Side-chain replacements in a minibinder against a Veillonella CoA-binding protein

The target is a CoA-binding protein from Veillonella montpellierensis, or possibly one domain of it.

Target sequence: MTIEEALKKDVVWAVLGATPKENKFGFKLYKRLKSYGYEVYPVNPNAEQVDGDICYSTLTDIPKVVDIVNVVVPEQVGVAAMSECEKLGISTVWLQPGADTDAVINAAKERNINVIIDCVLVQLP

The site combines helical residues, including Phe25, Lys28, Arg32, Tyr36, Leu121 and Val122, with loop residues such as Asn23, Pro97, Gly98, Asp100, Cys119 and the last residue of the chain, Pro125. The binder has 65 residues and three helices.

Starting binder sequence: SPAARALRIMRRYMRQVQELRRRQAEAGGSSPAASRRIGLLWSLMVDLIDDFSEAVRRRLWAEVR

Computed backbone of the complex, before any changes:
Amino acid sequence: MTIEEALKKDVVWAVLGATPKENKFGFKLYKRLKSYGYEVYPVNPNAEQVDGDICYSTLTDIPKVVDIVNVVVPEQVGVAAMSECEKLGISTVWLQPGADTDAVINAAKERNINVIIDCVLVQLP
Amino acid sequence: SPAARALRIMRRYMRQVQELRRRQAEAGGSSPAASRRIGLLWSLMVDLIDDFSEAVRRRLWAEVR
């Protein structure tokens, strides 16, 4: 899946690392995808809501089939998420700048998960 | 102008990101510290332009490369 394909309006997103803290990258990513009209689900085990919406503790808890996961979490969490993506059949992840460590990239590649390295806020300004 | 000033600052941050990426490649891979710094620099660029219009933000991202 290319950047162009990921930005099609029928693509369903999750933001792993979404947060209710409005000054944080994870809030801005979630809100920007939502404001551009994407179906997007926030994932953060430490939040009940993000931008007034129900936040899910895990990718597994999302009641919809997710096409792409936007990753904005520390390395260890990102690595663990690749196993969860594999189990769920999520075959594309979008690693934000700073979340794209070799360990996360290698964990995705080992599981045949396609990796995009870019910033959603650049693509959706 | 405010946009011209923002672009100069964004270019300075982007040069720091590029240098961190170059050092990671030379060292044979990413480090958690360098990756955290890259994430911070991107967040600073996002925050810097947050108050501009969508049209201005689009132009600034196109020009910073």

All structures and effects described here come from a structural model, and none has been checked by experiment. Each trial modifies the binder of the best design so far and is compared with that design; replacements are carried forward only where stated.

Trial 1. Asparagine in place of Ser43, in helix 2, is predicted to be helpful. Serine has no steady target contact, whereas asparagine packs against the target's Phe25 and hydrogen bonds to its Lys28 and Asn23 backbone. The longer amide probably reaches partners that the hydroxyl cannot. Although binder Ser30 loses its hydrogen bonds to target Asp102, Asn43 is carried forward.

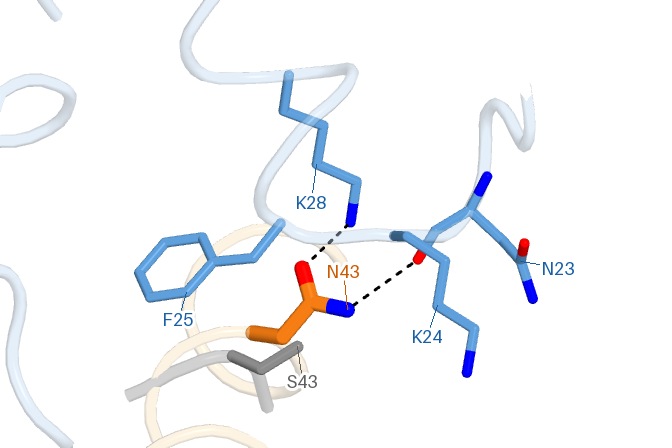
Asparagine in place of Ser43 near target Asn23, Phe25 and Lys28, with the old side chain gray, the new one orange and target residues blue. Here and below, any dashes link polar atoms that lie close in one sampled model; the text follows the consensus of the predictions, so the two can differ.

Trial 2. Leucine in place of Ile38, with tryptophan in place of Arg58, is strongly disfavored by the calculation. Ile38, in helix 2, rests on the target's Pro97 and Gly98, and Arg58, in helix 3, on its Pro125. The variant cannot be placed reliably on the target. Either altered branching or added bulk could be responsible.

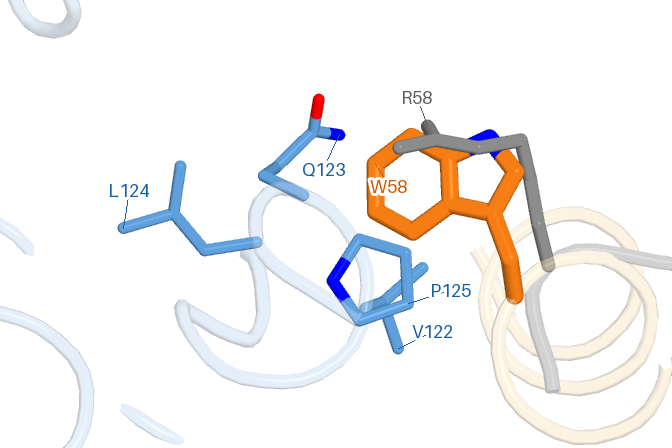
Tryptophan in place of Arg58, overlaid on the earlier pose, with target Val122 through Pro125.

Trial 3. With asparagine in place of Ser30, serine in place of Asn43, histidine in place of Arg58 and lysine in place of Arg65, predicted affinity is much lower. No dependable binding mode emerges. Besides undoing trial 1 and altering the contact with target Pro125, the set changes two loop residues: Ser30, which now hydrogen bonds to target Glu75, and Arg65, which pairs with target Asp118 and touches Val122. Their effects cannot be separated.

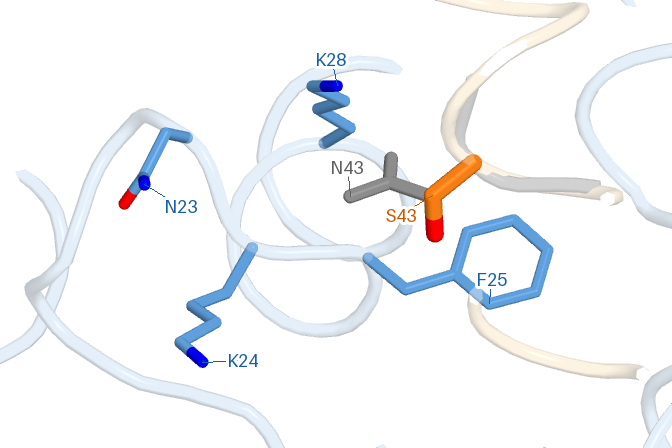
Serine in place of Asn43, overlaid on the earlier pose, with target Asn23, Phe25 and Lys28.

Trial 4. Glycine in place of Arg21 and threonine in place of Val46 are together predicted to be very harmful. The binder's position becomes uncertain. Glycine cannot form the salt bridge from helix 1 to target Asp100, and it tends to destabilize helices. Threonine introduces a hydroxyl where valine, in helix 2, meets the nonpolar target Leu121. Both may contribute.

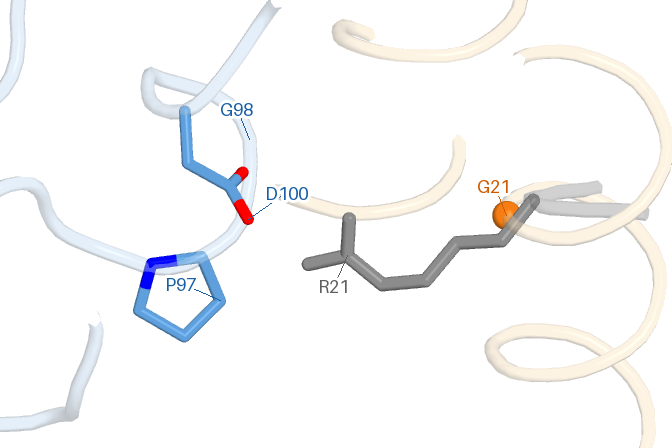
Glycine in place of Arg21, overlaid on the earlier pose, with target Pro97, Gly98 and Asp100.

Trial 5. The calculation strongly disfavors methionine in place of Ile38 combined with glycine in place of Asp47. Packing on the target's Pro97 and Gly98 dwindles to a marginal contact with Gly98, and the salt bridge from Asp47 to target Lys28 disappears. A new bridge between binder Asp50 and target Arg32 apparently cannot offset these two losses along helix 2.

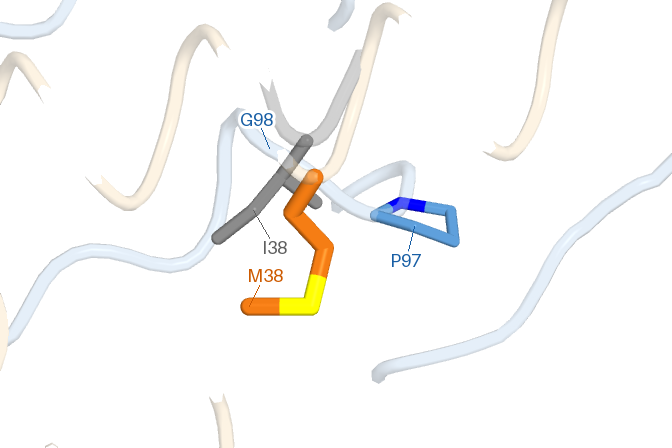
Methionine in place of Ile38, with target Pro97 and Gly98.

Trial 6. Leucine in place of each of Asn43, Glu54 and Arg58, with methionine in place of Arg57, gives a far lower predicted affinity. The model finds no convincing arrangement of the complex. These nonpolar side chains cannot reproduce the hydrogen bonds of Asn43 or that of Glu54 to target Tyr36, and all three helix 3 replacements alter packing on target Pro125. Greater hydrophobicity does not seem sufficient here.

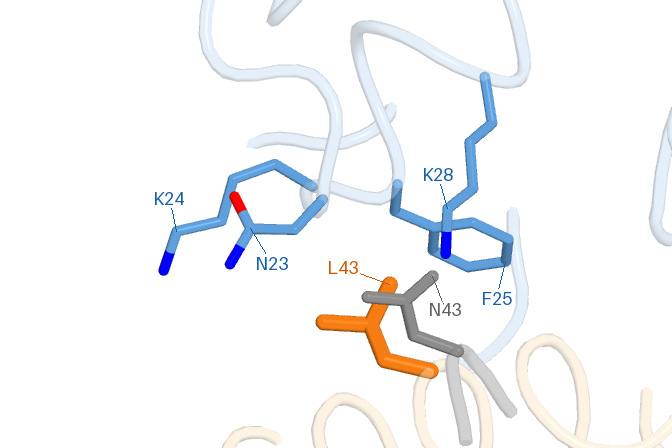
Leucine in place of Asn43, overlaid on the earlier pose, with target Asn23, Phe25 and Lys28.

Trial 7. Glutamate in place of Ile9, with tyrosine in place of Trp42, is favored by the calculation. Position 9, in helix 1, has no steady target contact before or after. In helix 2, tyrosine still packs on the target's Phe25, Pro97 and Cys119 but gives up Val122, while binder Ser35 gains contact with target Gly98. The smaller ring may seat the helix better, although its effect is not isolated. Both replacements are kept.

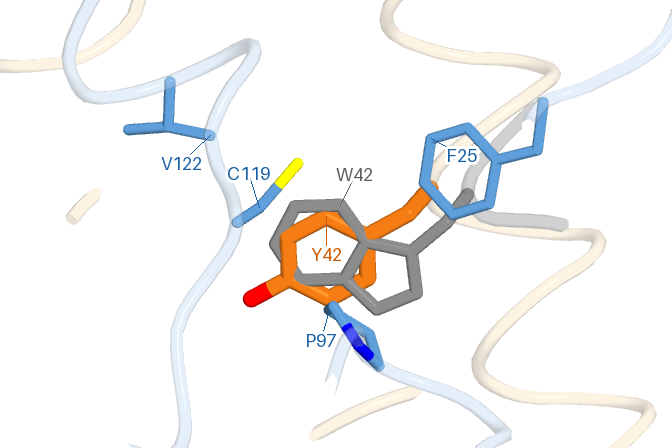
Tyrosine in place of Trp42, with target Phe25, Pro97, Cys119 and Val122.

Trial 8. Tryptophan in place of Arg57 and asparagine in place of Arg58 are jointly predicted to be very harmful. Both arginines lie against target Pro125, and Arg57 also hydrogen bonds to its backbone. Without them the pose is unreliable, perhaps because neither a rigid ring nor a short amide imitates a long, flexible cation.

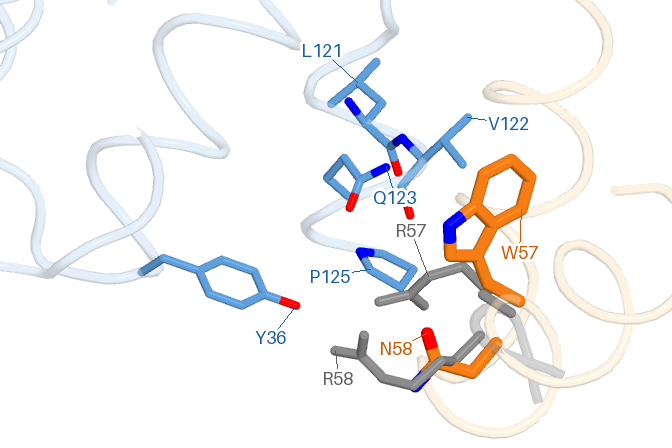
Tryptophan in place of Arg57 and asparagine in place of Arg58, overlaid on the earlier pose, with target Tyr36, Val122 and Pro125.

Trial 9. For phenylalanine in place of Tyr42, asparagine in place of Asp47, methionine in place of Glu54 and tyrosine in place of Arg58, predicted affinity is much lower. The binder has no well-defined placement. The set removes the ring hydroxyl at 42, the charge that pairs with target Lys28 and the hydrogen bond to target Tyr36, and it changes the packing on Pro125. No single cause can be assigned.

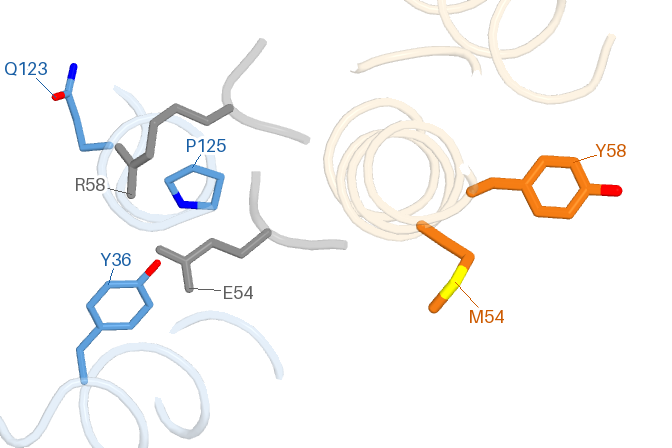
Tyrosine in place of Arg58 and methionine in place of Glu54, overlaid on the earlier pose, with target Tyr36, Gln123 and Pro125.

Trial 10. Valine in place of Asp47, asparagine in place of Glu54, phenylalanine in place of Trp61 and threonine in place of Arg65 are strongly disfavored as a group. The modelled complex is again uncertain. The charges that pair with the target's Lys28 and Asp118 are gone, and smaller side chains may fall short of its Tyr36 and of Val122, which Trp61 covers from helix 3.

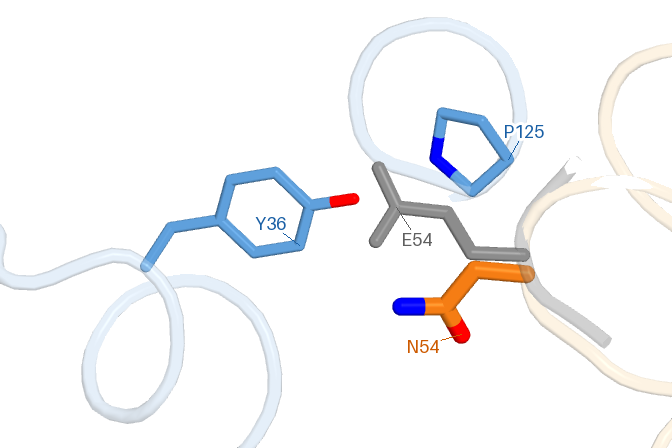
Asparagine in place of Glu54, with target Tyr36 and Pro125.

Trial 11. Valine in place of Arg58 is predicted to be harmful. Valine still packs on target Pro125, but binder Arg65 loses its contact with target Val122. Valine is less comfortable in helices than arginine and may disturb the end of helix 3, so retaining the local contact does not appear to be enough.

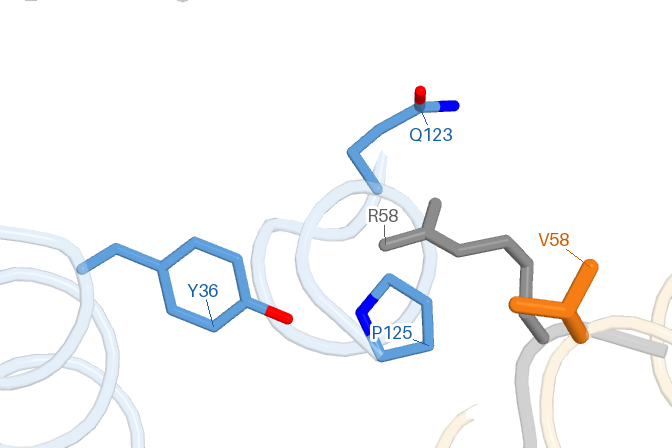
Valine in place of Arg58, with target Tyr36, Gln123 and Pro125.

Trial 12. With tryptophan in place of Arg57 as the only replacement, predicted affinity is far lower. No trustworthy pose remains, so this replacement could by itself account for trial 8. Arginine sits near the like charge of target Arg32, yet its packing and backbone hydrogen bond at Pro125 seem to outweigh that cost.

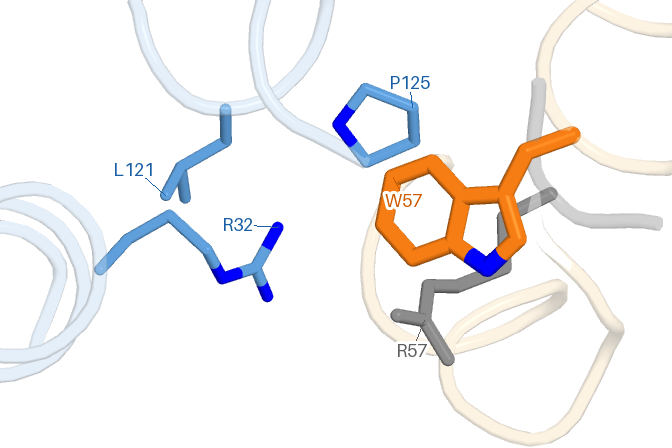
Tryptophan in place of Arg57, overlaid near target Arg32, Leu121 and Pro125.

Trial 13. Lysine in place of Arg21 is disfavored by the calculation. The charge is conserved, but the salt bridge to target Asp100 is lost and lysine finds no other steady partner. In this version of the binder, the longer reach and broader guanidinium group of arginine may make the pairing easier.

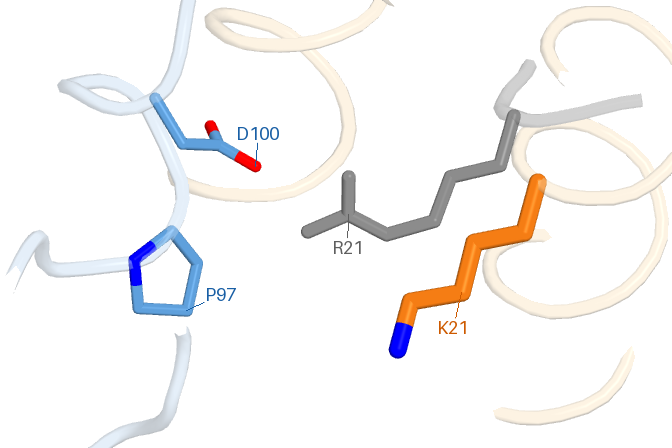
Lysine in place of Arg21, with target Pro97 and Asp100.

Trial 14. Glutamine in place of Asn43, with tyrosine in place of Arg58, is predicted to be very harmful. The model cannot position this variant with confidence. An extra methylene may push the amide past the target's Asn23 and Lys28, but the ring introduced beside target Pro125 is an equally possible cause.

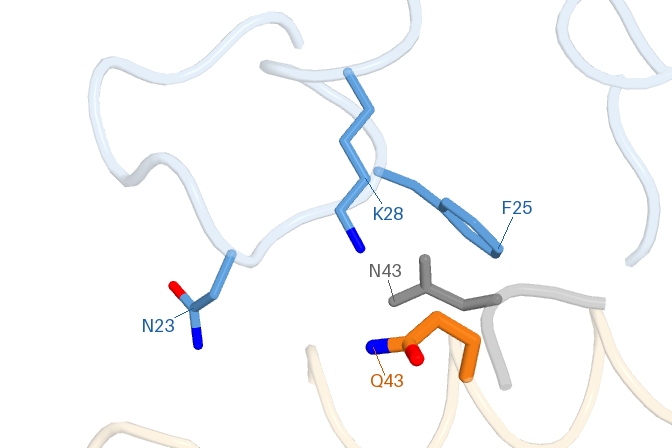
Glutamine in place of Asn43, with target Asn23, Phe25 and Lys28.

Trial 15. With aspartate in place of Ser35 and lysine in place of Glu54, predicted affinity is higher. Aspartate, in helix 2, packs on target Gly98 as serine does. Lysine gives up the hydrogen bond to target Tyr36 and only grazes that residue and Pro125. The contacts do not explain the gain, though they suggest that this hydrogen bond is dispensable. Both replacements are carried forward.

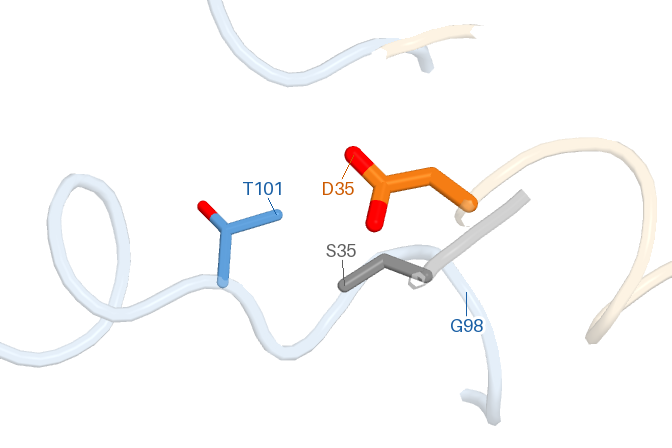
Aspartate in place of Ser35, with target Gly98 and Thr101.

Trial 16. Serine in place of Tyr42 is strongly disfavored by the calculation. The binder no longer has a reliable pose. Tyrosine and tryptophan both span the target's Phe25, Pro97 and Cys119, whereas a small polar side chain probably leaves this nonpolar patch uncovered.

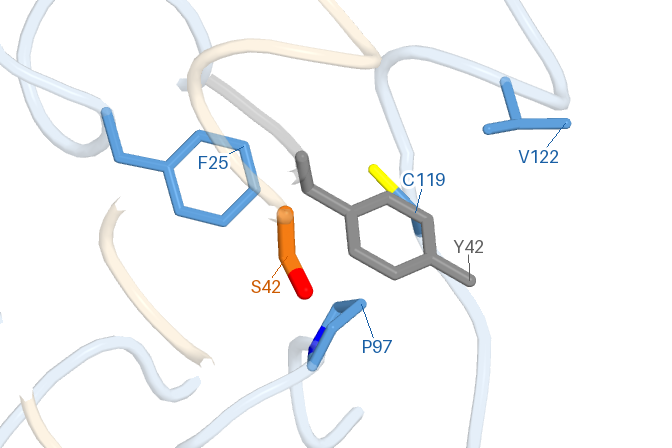
Serine in place of Tyr42, overlaid on the earlier pose, with target Phe25, Pro97, Cys119 and Val122.

Trial 17. Glutamate in place of Arg57 is predicted to be very harmful. Reversing the charge might seem to suit the nearby target Arg32, but no credible complex results. Like tryptophan, glutamate probably cannot reproduce arginine's hold on target Pro125, and it may also be repelled by the carboxylate that ends the modelled chain.

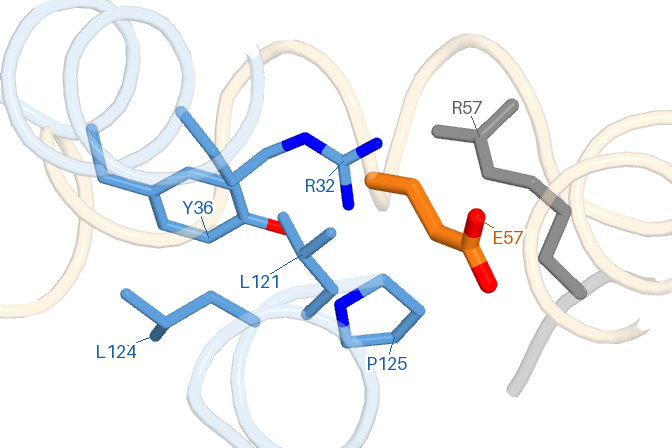
Glutamate in place of Arg57, overlaid on the earlier pose, with target Arg32, Tyr36 and Pro125.

Trial 18. Lysine in place of Arg21, threonine in place of Gly39, and glutamate in place of both Leu40 and Val56 are together predicted to be helpful. Glycine, in helix 2, makes only marginal contact, whereas threonine packs on target Phe25 and hydrogen bonds to the Pro97 backbone. This is a plausible source of the gain, but it is not isolated. Positions 40 and 56 have no steady target contact before or after. Lys21 keeps the bridge to target Asp100, unlike in trial 13, so its behavior seems to depend on context. All four replacements are retained.

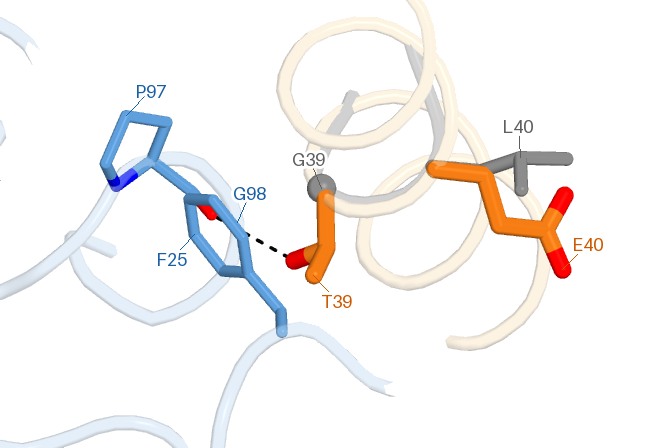
Threonine in place of Gly39 and glutamate in place of Leu40, with target Phe25, Pro97 and Gly98.

The best design overall combines the replacements of trials 1, 7, 15 and 18. The calculation strongly favors it over the starting design and models its interface with confidence.

Final binder sequence: SPAARALREMRRYMRQVQELKRRQAEAGGSSPAADRRITELYNLMVDLIDDFSKAERRRLWAEVR

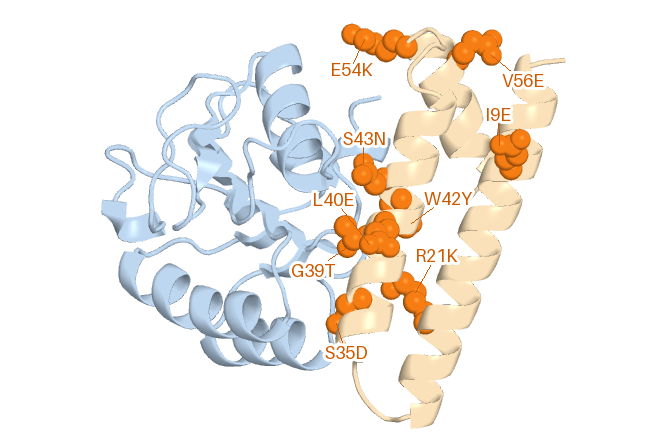
The final complex, with the target pale blue, the binder pale orange and side chains that differ from the start shown as orange spheres.

For this target, the predictions favor a helix 2 with an aromatic ring at 42 covering the target's Phe25, Pro97 and Cys119, and short polar side chains at 39 and 43 that both pack and hydrogen bond. Around these, the favored design keeps nonpolar Ile38 and Val46 against the target's Pro97 and Leu121, and Asp47 against its Lys28, although these positions are tested only in combination. In helix 3, the predictions favor arginines at 57 and 58 beside target Pro125, with Trp61 retained over Val122. In helix 1, a cation at 21 is favored provided it reaches target Asp100. They argue against serine at 42, tryptophan or glutamate at 57 and valine at 58, and against removing several polar contacts at once or reversing a charge on the evidence of one neighbor.